# Mutations in a minibinder against O-acetyl-ADP-ribose deacetylase

The site on this gammaproteobacterial O-acetyl-ADP-ribose deacetylase posed a problem of mixed chemistry. Aromatic and aliphatic side chains lay among acidic and basic ones, across both helices and loops.

Target sequence: MSQIHLTWGNILKLRGDALVCPAHKHLIRGRGLSAQVYAQGGTELATQCDKQPECAVGEARLTNAYHLPVDYLLHTVTPQWSSGDQWGALAIGQLRHCYESVLRLAKERGLKCILFPALGAGTNRFPHSIAAHQALEVLNEHTTEFDQLTVCLHSPAALGEWKRIERRFFTV

Starting binder sequence: LFLLRRRRRRGGGGDEEEDEEAVEELAEEEFEIVMEKMKDQPKPSPEELAKFKKALKAFYRKVFENFLRRLRRRR

This is the structural model for those sequences.
């Protein structure tokens, strides 16, 4: 039952049909993974992103990947963990919506191998345990629709935390 | 498997008070893990900590409910 692959390393070295990228609402170059994606994708990626309509938190946009080693990028605007100050209550639902939006676009395009970073956990400050739980819940609902769903964490420690959640809550 | 084993050790499923106790225990455990990771960063105010504990409890309640729903569908 493991069509969900948890790994760690440089996500930009992995192969797949699409790479999910955390995004600004206007799809301008951000920090972290976003900065690397724009640097490698080049000016053509930035130009296509400039043409996209404003993307609300939880929504997603699909673009070509240009010079990246995947066919497409799936951009999604992730919530801040503590924005608006209910300490994550709203953000938990919005993060789930990010996964649902990305997977819907991927399915519409017939994409089968999707690469995910740890959405929400970086500069958006979600605790890894909560980010992992939202990811695994939605991804497990969709495994029959895809060939492989991969989450690539930035470190072995992050991977360990995600595997702890998988073992505790997603192993029957 | 962990959630299934936990319910078995409590003498059966379906008891809402025991399910809520499990939610509280999971939320407290995760709170402690998060606080240990934050010990080298500025601490939230007591008000922010209270909101975080409440959010964690609400989160793990939904987790447990979704697990039970998945379990019932497999019957």
């Amino acid at each position: 039952m493991s069509q969900i692959h948890l790994t760690w390393g440089n996500i930009l070295k992995l192969r797949g049909d699409a790479l999910v990228c955390p995004a600004h609402k206007h799809l301008i170059r951000g920090r972290g993974l976003s900065a690397q994606v724009y640097a490698q994708g080049g000016t053509e990626l930035a130009t296509q992103c400039d043409k996209q309509p404003e993307c609300a938190v939880g929504e997603a946009r699909l673009t070509n990947a240009y010079h990246l080693p995947v066919d497409y990028l799936l951009h999604t605007v992730t919530p801040q963990w503590s924005s608006g100050d209910q300490w994550g209550a709203l953000a938990i639902g919005q993060l789930r919506h990010c996964y649902e939006s990305v997977l819907r676009l991927a399915k519409e395009r017939g994409l089968k191998c999707i690469l995910f970073p740890a959405l929400g956990a970086g500069t958006n400050r979600f605790p890894h345990s909560i980010a992992a739980h939202q990811a695994l819940e939605v991804l497990n609902e969709h495994t029959t629709e895809f060939d492989q769903l991969t989450v690539c964490l930035h470190s072995p420690a992050a991977l360990g935390e995600w595997k702890r959640i998988e073992r505790r809550f997603f192993t029957v | 498997l962990f959630l299934l084993r936990r319910r078995r050790r409590r003498g059966g499923g379906g008891d809402e008070e025991e399910d809520e106790e499990a939610v509280e225990e999971l939320a407290e455990e995760e709170f402690e893990i998060v606080m240990e990771k934050m010990k080298d960063q500025p601490k939230p105010s007591p008000e922010e900590l209270a909101k975080f504990k409440k959010a964690l409890k609400a989160f793990y309640r939904k987790v447990f409910e979704n697990f039970l729903r998945r379990l019932r569908r497999r019957r």

All structures and changes in binding were computed rather than measured. The 75-residue binder had three helices, and every residue numbered above 75 here belongs to the target. Each mutant was built from, and compared with, the best design so far, termed the template.

## L1→N + F2→W

Binder L1, at the N-terminus, formed a backbone hydrogen bond with target T171, and F2 in helix 1 lay against R168. In the model, the mutations appeared neutral for binding, and the template was retained. N1 hydrogen-bonded to the backbones of R168 and T171, while W2 still met R168, suggesting that the larger ring added little.

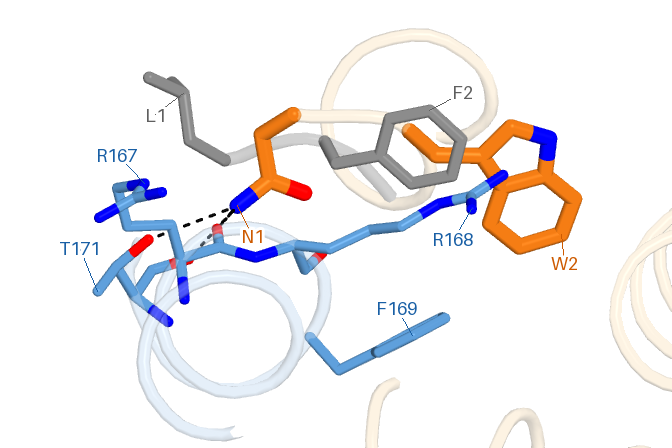
L1→N + F2→W near target R168 and T171, with the old binder overlaid on the new pose (old side chains gray, new orange, target blue). These views use one predicted model apiece and draw its polar contacts as dashes; only those that persist from model to model count as bonds in the text.

## L3→R + K51→F

L3 in helix 1 touched target F169, and K51 in helix 3 hydrogen-bonded to the D85 backbone. The best estimate was that binding was unchanged, and neither mutation was kept. Neither new residue held a steady contact, so the original interactions may have contributed little.

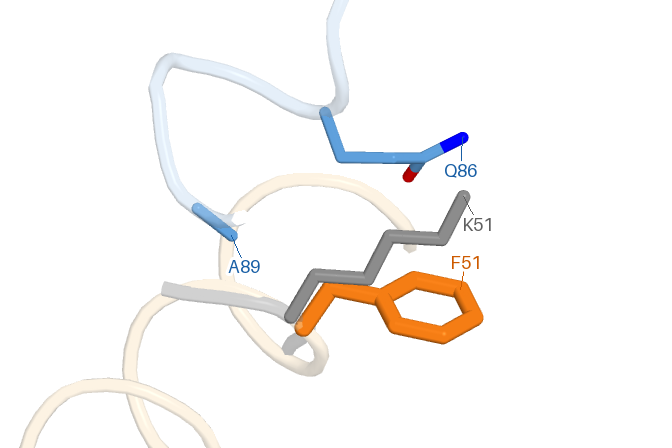
K51→F near target Q86 and A89, with the old binder overlaid on the new pose.

## G12→R + E30→Q

Loop residue G12 had no stable target contact. E30 in helix 2 hydrogen-bonded to target S129 and formed salt bridges with R164 and R168, but lay near acidic E161. Against the template, the mutant was predicted to tie and was not adopted. R12 made no lasting contact, and Q30 kept only the S129 bond. Removing the charge may have sacrificed attraction and relieved repulsion about equally.

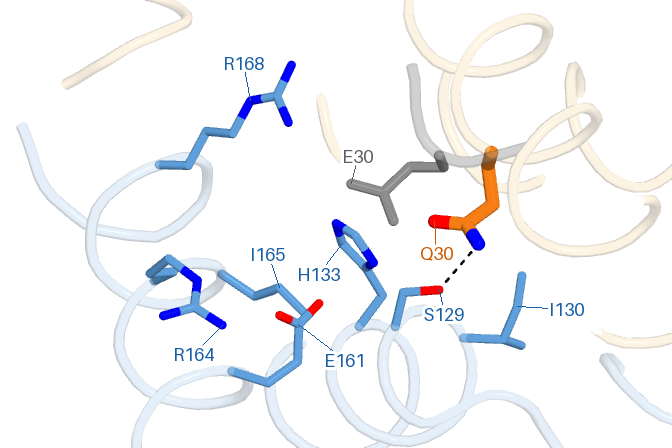
E30→Q among target S129, E161, R164 and R168.

## L1→N + F52→L

L1 bonded to the target T171 backbone, and F52 in helix 3 rested on W81 and W87. Modelled binding was on par with that of the template, which stayed. N1 bonded to the F169 and T171 backbones. L52 reached both tryptophans, suggesting that an aliphatic side chain could serve there.

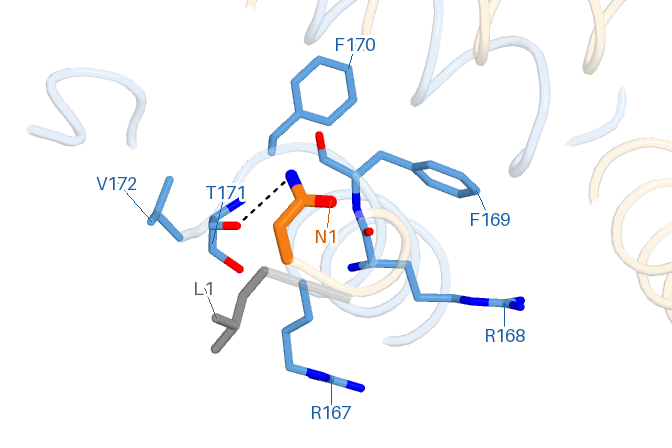
L1→N beside target F169 and T171.

## L1→N + F59→M

L1 held its backbone bond to target T171, while F59 in helix 3 contacted I92, I130, H133 and Q134. The computed change in binding was an increase, and this mutant became the template.

N1 bonded to and packed against T171, and M59 touched I130 and H133. Nearby, binder F2 gained a backbone hydrogen bond with R168 and M35 reached W87. Flexible methionine may have let the helices settle differently. L1→N had appeared in two ties, which pointed toward M59, although neither mutation was tested alone.

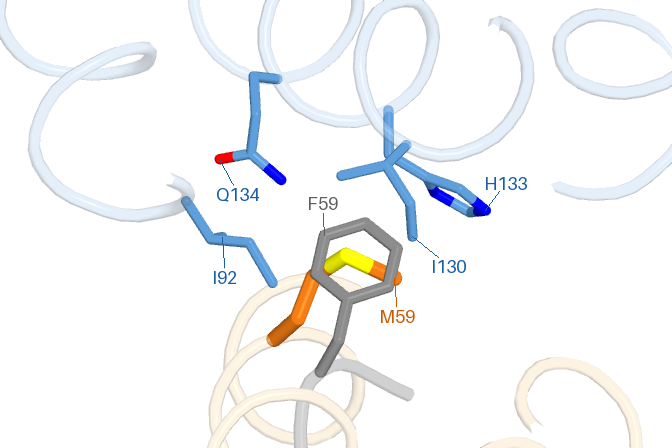
F59→M among target I92, I130, H133 and Q134.

## Q41→L + Y60→F

Loop residue Q41 grazed target R125. Y60 in helix 3 hydrogen-bonded to H133 and lay against H133 and F169. On this prediction, the pair made binding stronger, and both mutations were carried forward. L41 remained peripheral, while F60 kept both packing partners without the hydroxyl. That hydrogen bond may not have repaid the cost of removing water from a polar group, though the mutations were not separated.

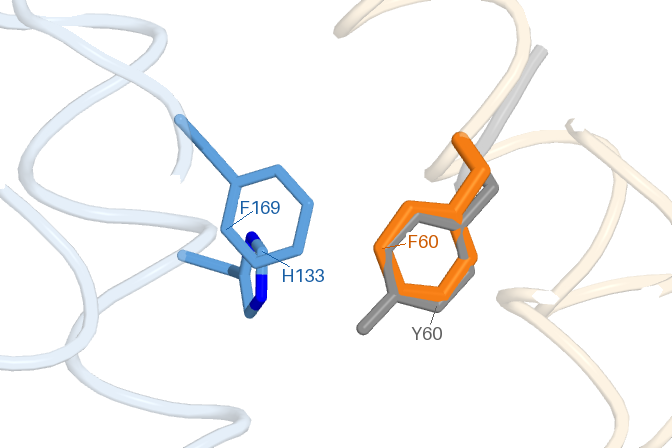
Y60→F beside target H133 and F169.

## E30→V + E48→K

In the new template, E30 bonded to target S129, and E48 in helix 3 touched Q86 and W87. The mutations appeared to compromise modelled binding and were dropped. V30 met I130 but lost the hydrogen bond, K48 lay against D85 and W87, and binder K37 lost its salt bridge with E161. A small valine perhaps buried too little surface to offset those losses.

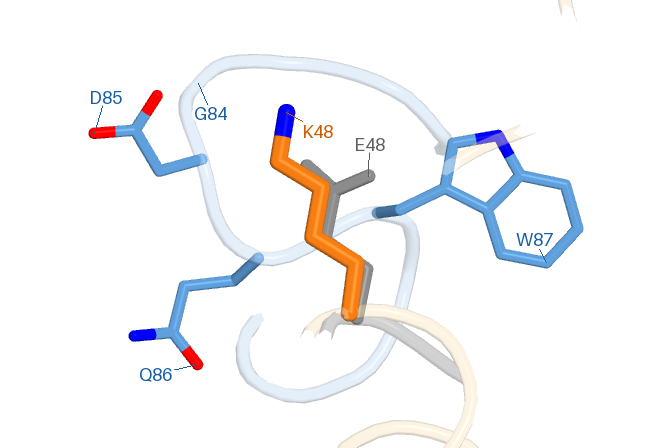
E48→K beside target D85, Q86 and W87.

## M35→S + L56→G

M35 in helix 2 leaned on target W87, and L56 in helix 3 only brushed I130. Binding was expected to weaken greatly, so the template stood. The mutant could not be placed reliably, leaving no contacts to interpret. Removing two hydrophobic side chains and putting glycine in a helix may have destabilized the binder itself.

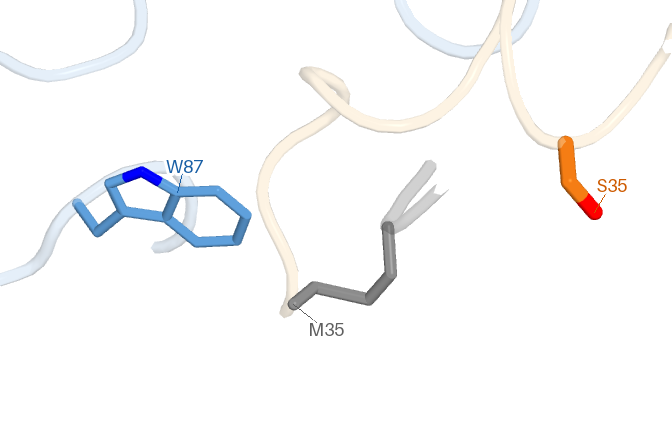
M35→S near target W87, with the mutant overlaid on the earlier design's pose.

## N1→R + M59→F

N1 bonded to the target T171 backbone, and M59 touched H133. Against the template, this mutant was predicted to lose heavily and was discarded. R1 found no steady partner, and binder F2 lost its backbone bond with R168. F59 reached I92, H133 and Q134, but binder M35 left W87. A released terminus, the rigid ring, or both could have been responsible.

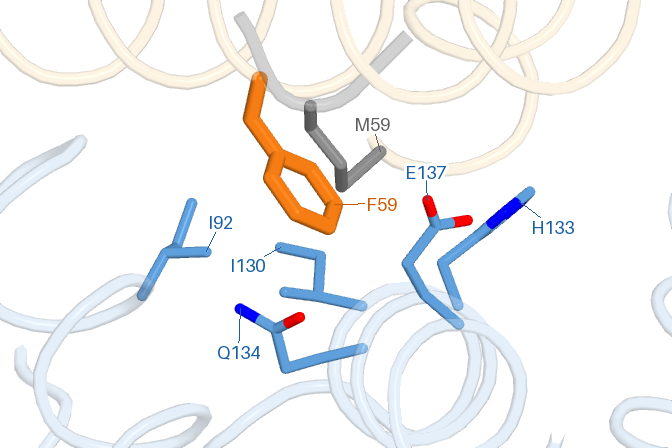
M59→F among target I92, H133 and Q134.

## E30→M + L71→W

E30 bonded to target S129, while L71 in helix 3 scarcely reached V172. Computed binding was weaker than that of the template, which was kept. M30 spread over S129, I130, H133 and F169, whereas W71 made no stable contact. Binder N1 and F2 lost their hydrogen bonds to the target backbone, which may have outweighed the added packing.

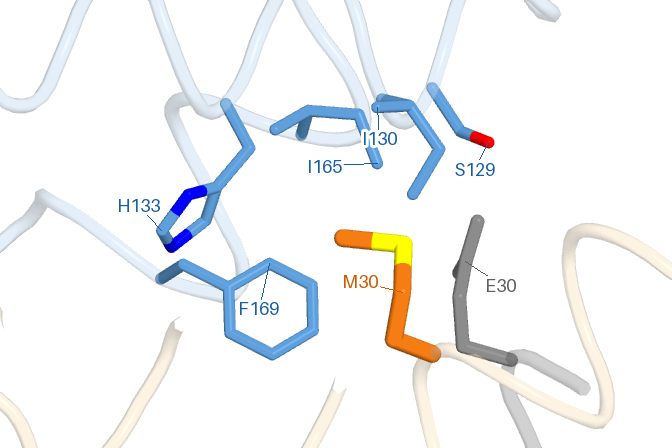
E30→M among target S129, I130, H133 and F169.

## L56→A + F60→P

L56 lightly touched target I130, and F60 sat against H133 and F169. The predicted change was a large decrease in binding, and the pair was rejected. No dependable pose emerged. Proline lacks the amide hydrogen that a helix uses, so it plausibly disrupted helix 3 as well as removing an aromatic contact.

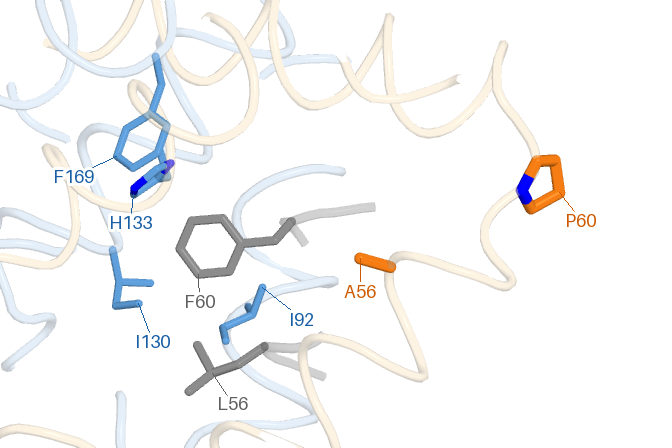
L56→A + F60→P near target I130, H133 and F169, with the mutant overlaid on the earlier design's pose.

## L41→S + R70→E

L41 skimmed target R125, and R70 in helix 3 made marginal contact with F169, F170 and V172. On this prediction, binding was essentially no different, and the template remained. S41 had no steady contact, and E70 rested on V172. Both positions seemed peripheral enough to tolerate very different chemistry.

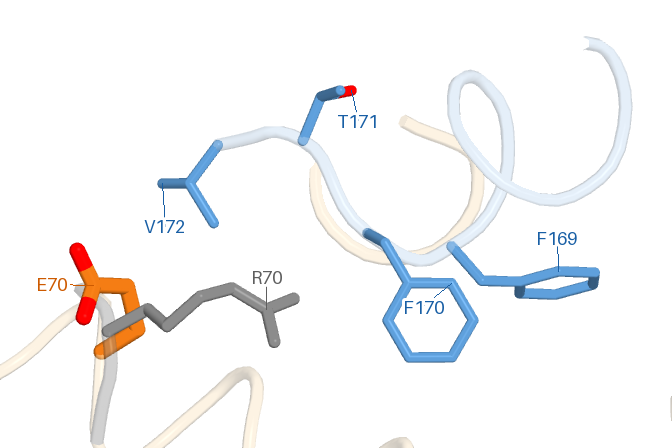
R70→E near target F169, F170 and V172.

## N1→R + A55→G

N1 bonded to the target T171 backbone, and A55 in helix 3 faced A89 in direct contact. The mutations appeared to compromise predicted binding severely and were not kept. With no trustworthy pose, the cause remained uncertain. Glycine may have loosened the helix, and arginine may again have failed to secure the terminus.

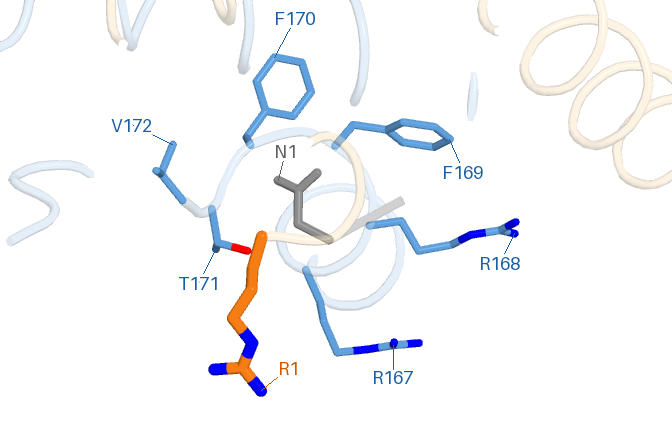
N1→R near target R168, F169 and T171.

## N1→H + F52→M

N1 engaged target T171, while F52 packed among W81, W87 and I92. The expectation was much weaker binding, so the template was unchanged. H1 still touched T171 but bonded to the F169 backbone instead, and M52 retained only W87. Since leucine had kept both tryptophans in a tie, losing W81 may have mattered, although H1 could also have contributed.

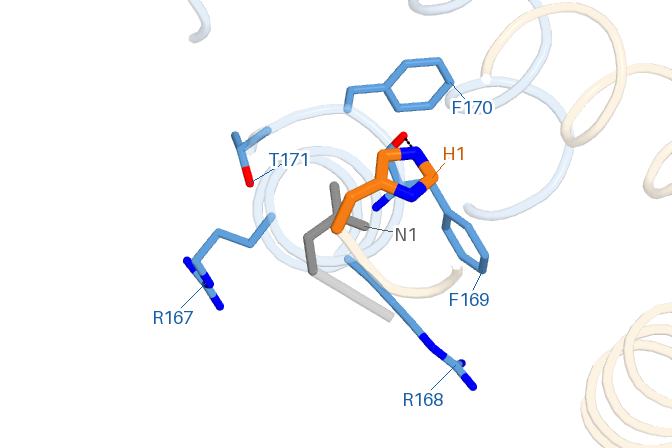
N1→H beside target F169 and T171.

## E30→W + V63→T

E30 bonded to target S129, and V63 in helix 3 touched F169. Against the template, the mutant was predicted to win on binding, and both mutations were adopted.

W30 covered S129, I130, H133, I165 and F169. T63 hydrogen-bonded to H133 and E137 and met F170, and binder N1 gained a bond to the F169 backbone. The indole probably suited this broad, largely nonpolar patch, while threonine offered polar neighbours a hydroxyl within a valine-like shape. Their separate contributions were unresolved.

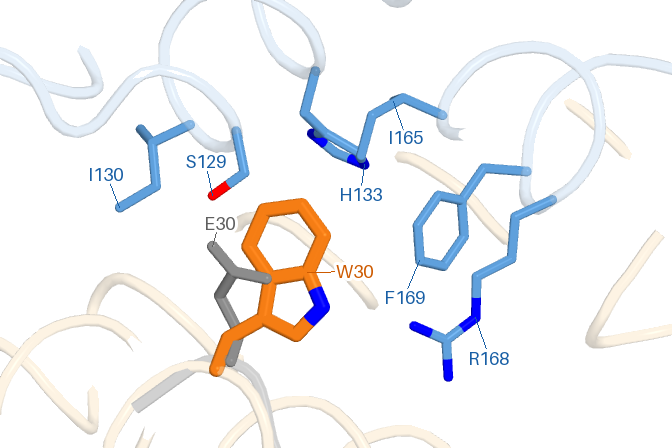
E30→W among target S129, I130, H133, I165 and F169.

## The final design and the preferences of the site

The best design carried L1→N + E30→W + Q41→L + F59→M + Y60→F + V63→T and was predicted to bind far better than the starting binder.

Final sequence: NFLLRRRRRRGGGGDEEEDEEAVEELAEEWFEIVMEKMKDLPKPSPEELAKFKKALKAMFRKTFENFLRRLRRRR

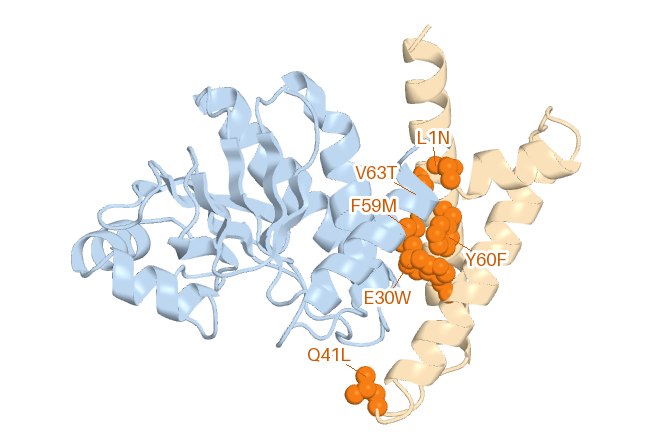
The final complex, with the target pale blue, the binder pale orange and side chains that differ from the start as orange spheres.

The predictions favored a hydrophobic core of contacts from helices 2 and 3: a large aromatic at binder position 30 spanning target I130, H133 and F169, flexible methionine at 59 against H133, and phenylalanine at 60 against F169. A second cluster gathered binder M35, M38, P44 and F52 around target W87, with F52 also reaching W81. Polar groups were favored where they had partners, namely asparagine at 1 for the target's C-terminal backbone and threonine at 63 for H133 and E137. In the final model, binder R69 and R70 also formed salt bridges with target E141.

The predictions disfavored mutants with glycine or proline in helix 3, arginine or histidine at position 1, serine at 35 or methionine at 52. Hydrophobicity at 30 was no guarantee, since valine and methionine both occurred in mutants with weaker predicted binding. Because every mutation was tested in a pair, these single-position preferences remained inferences.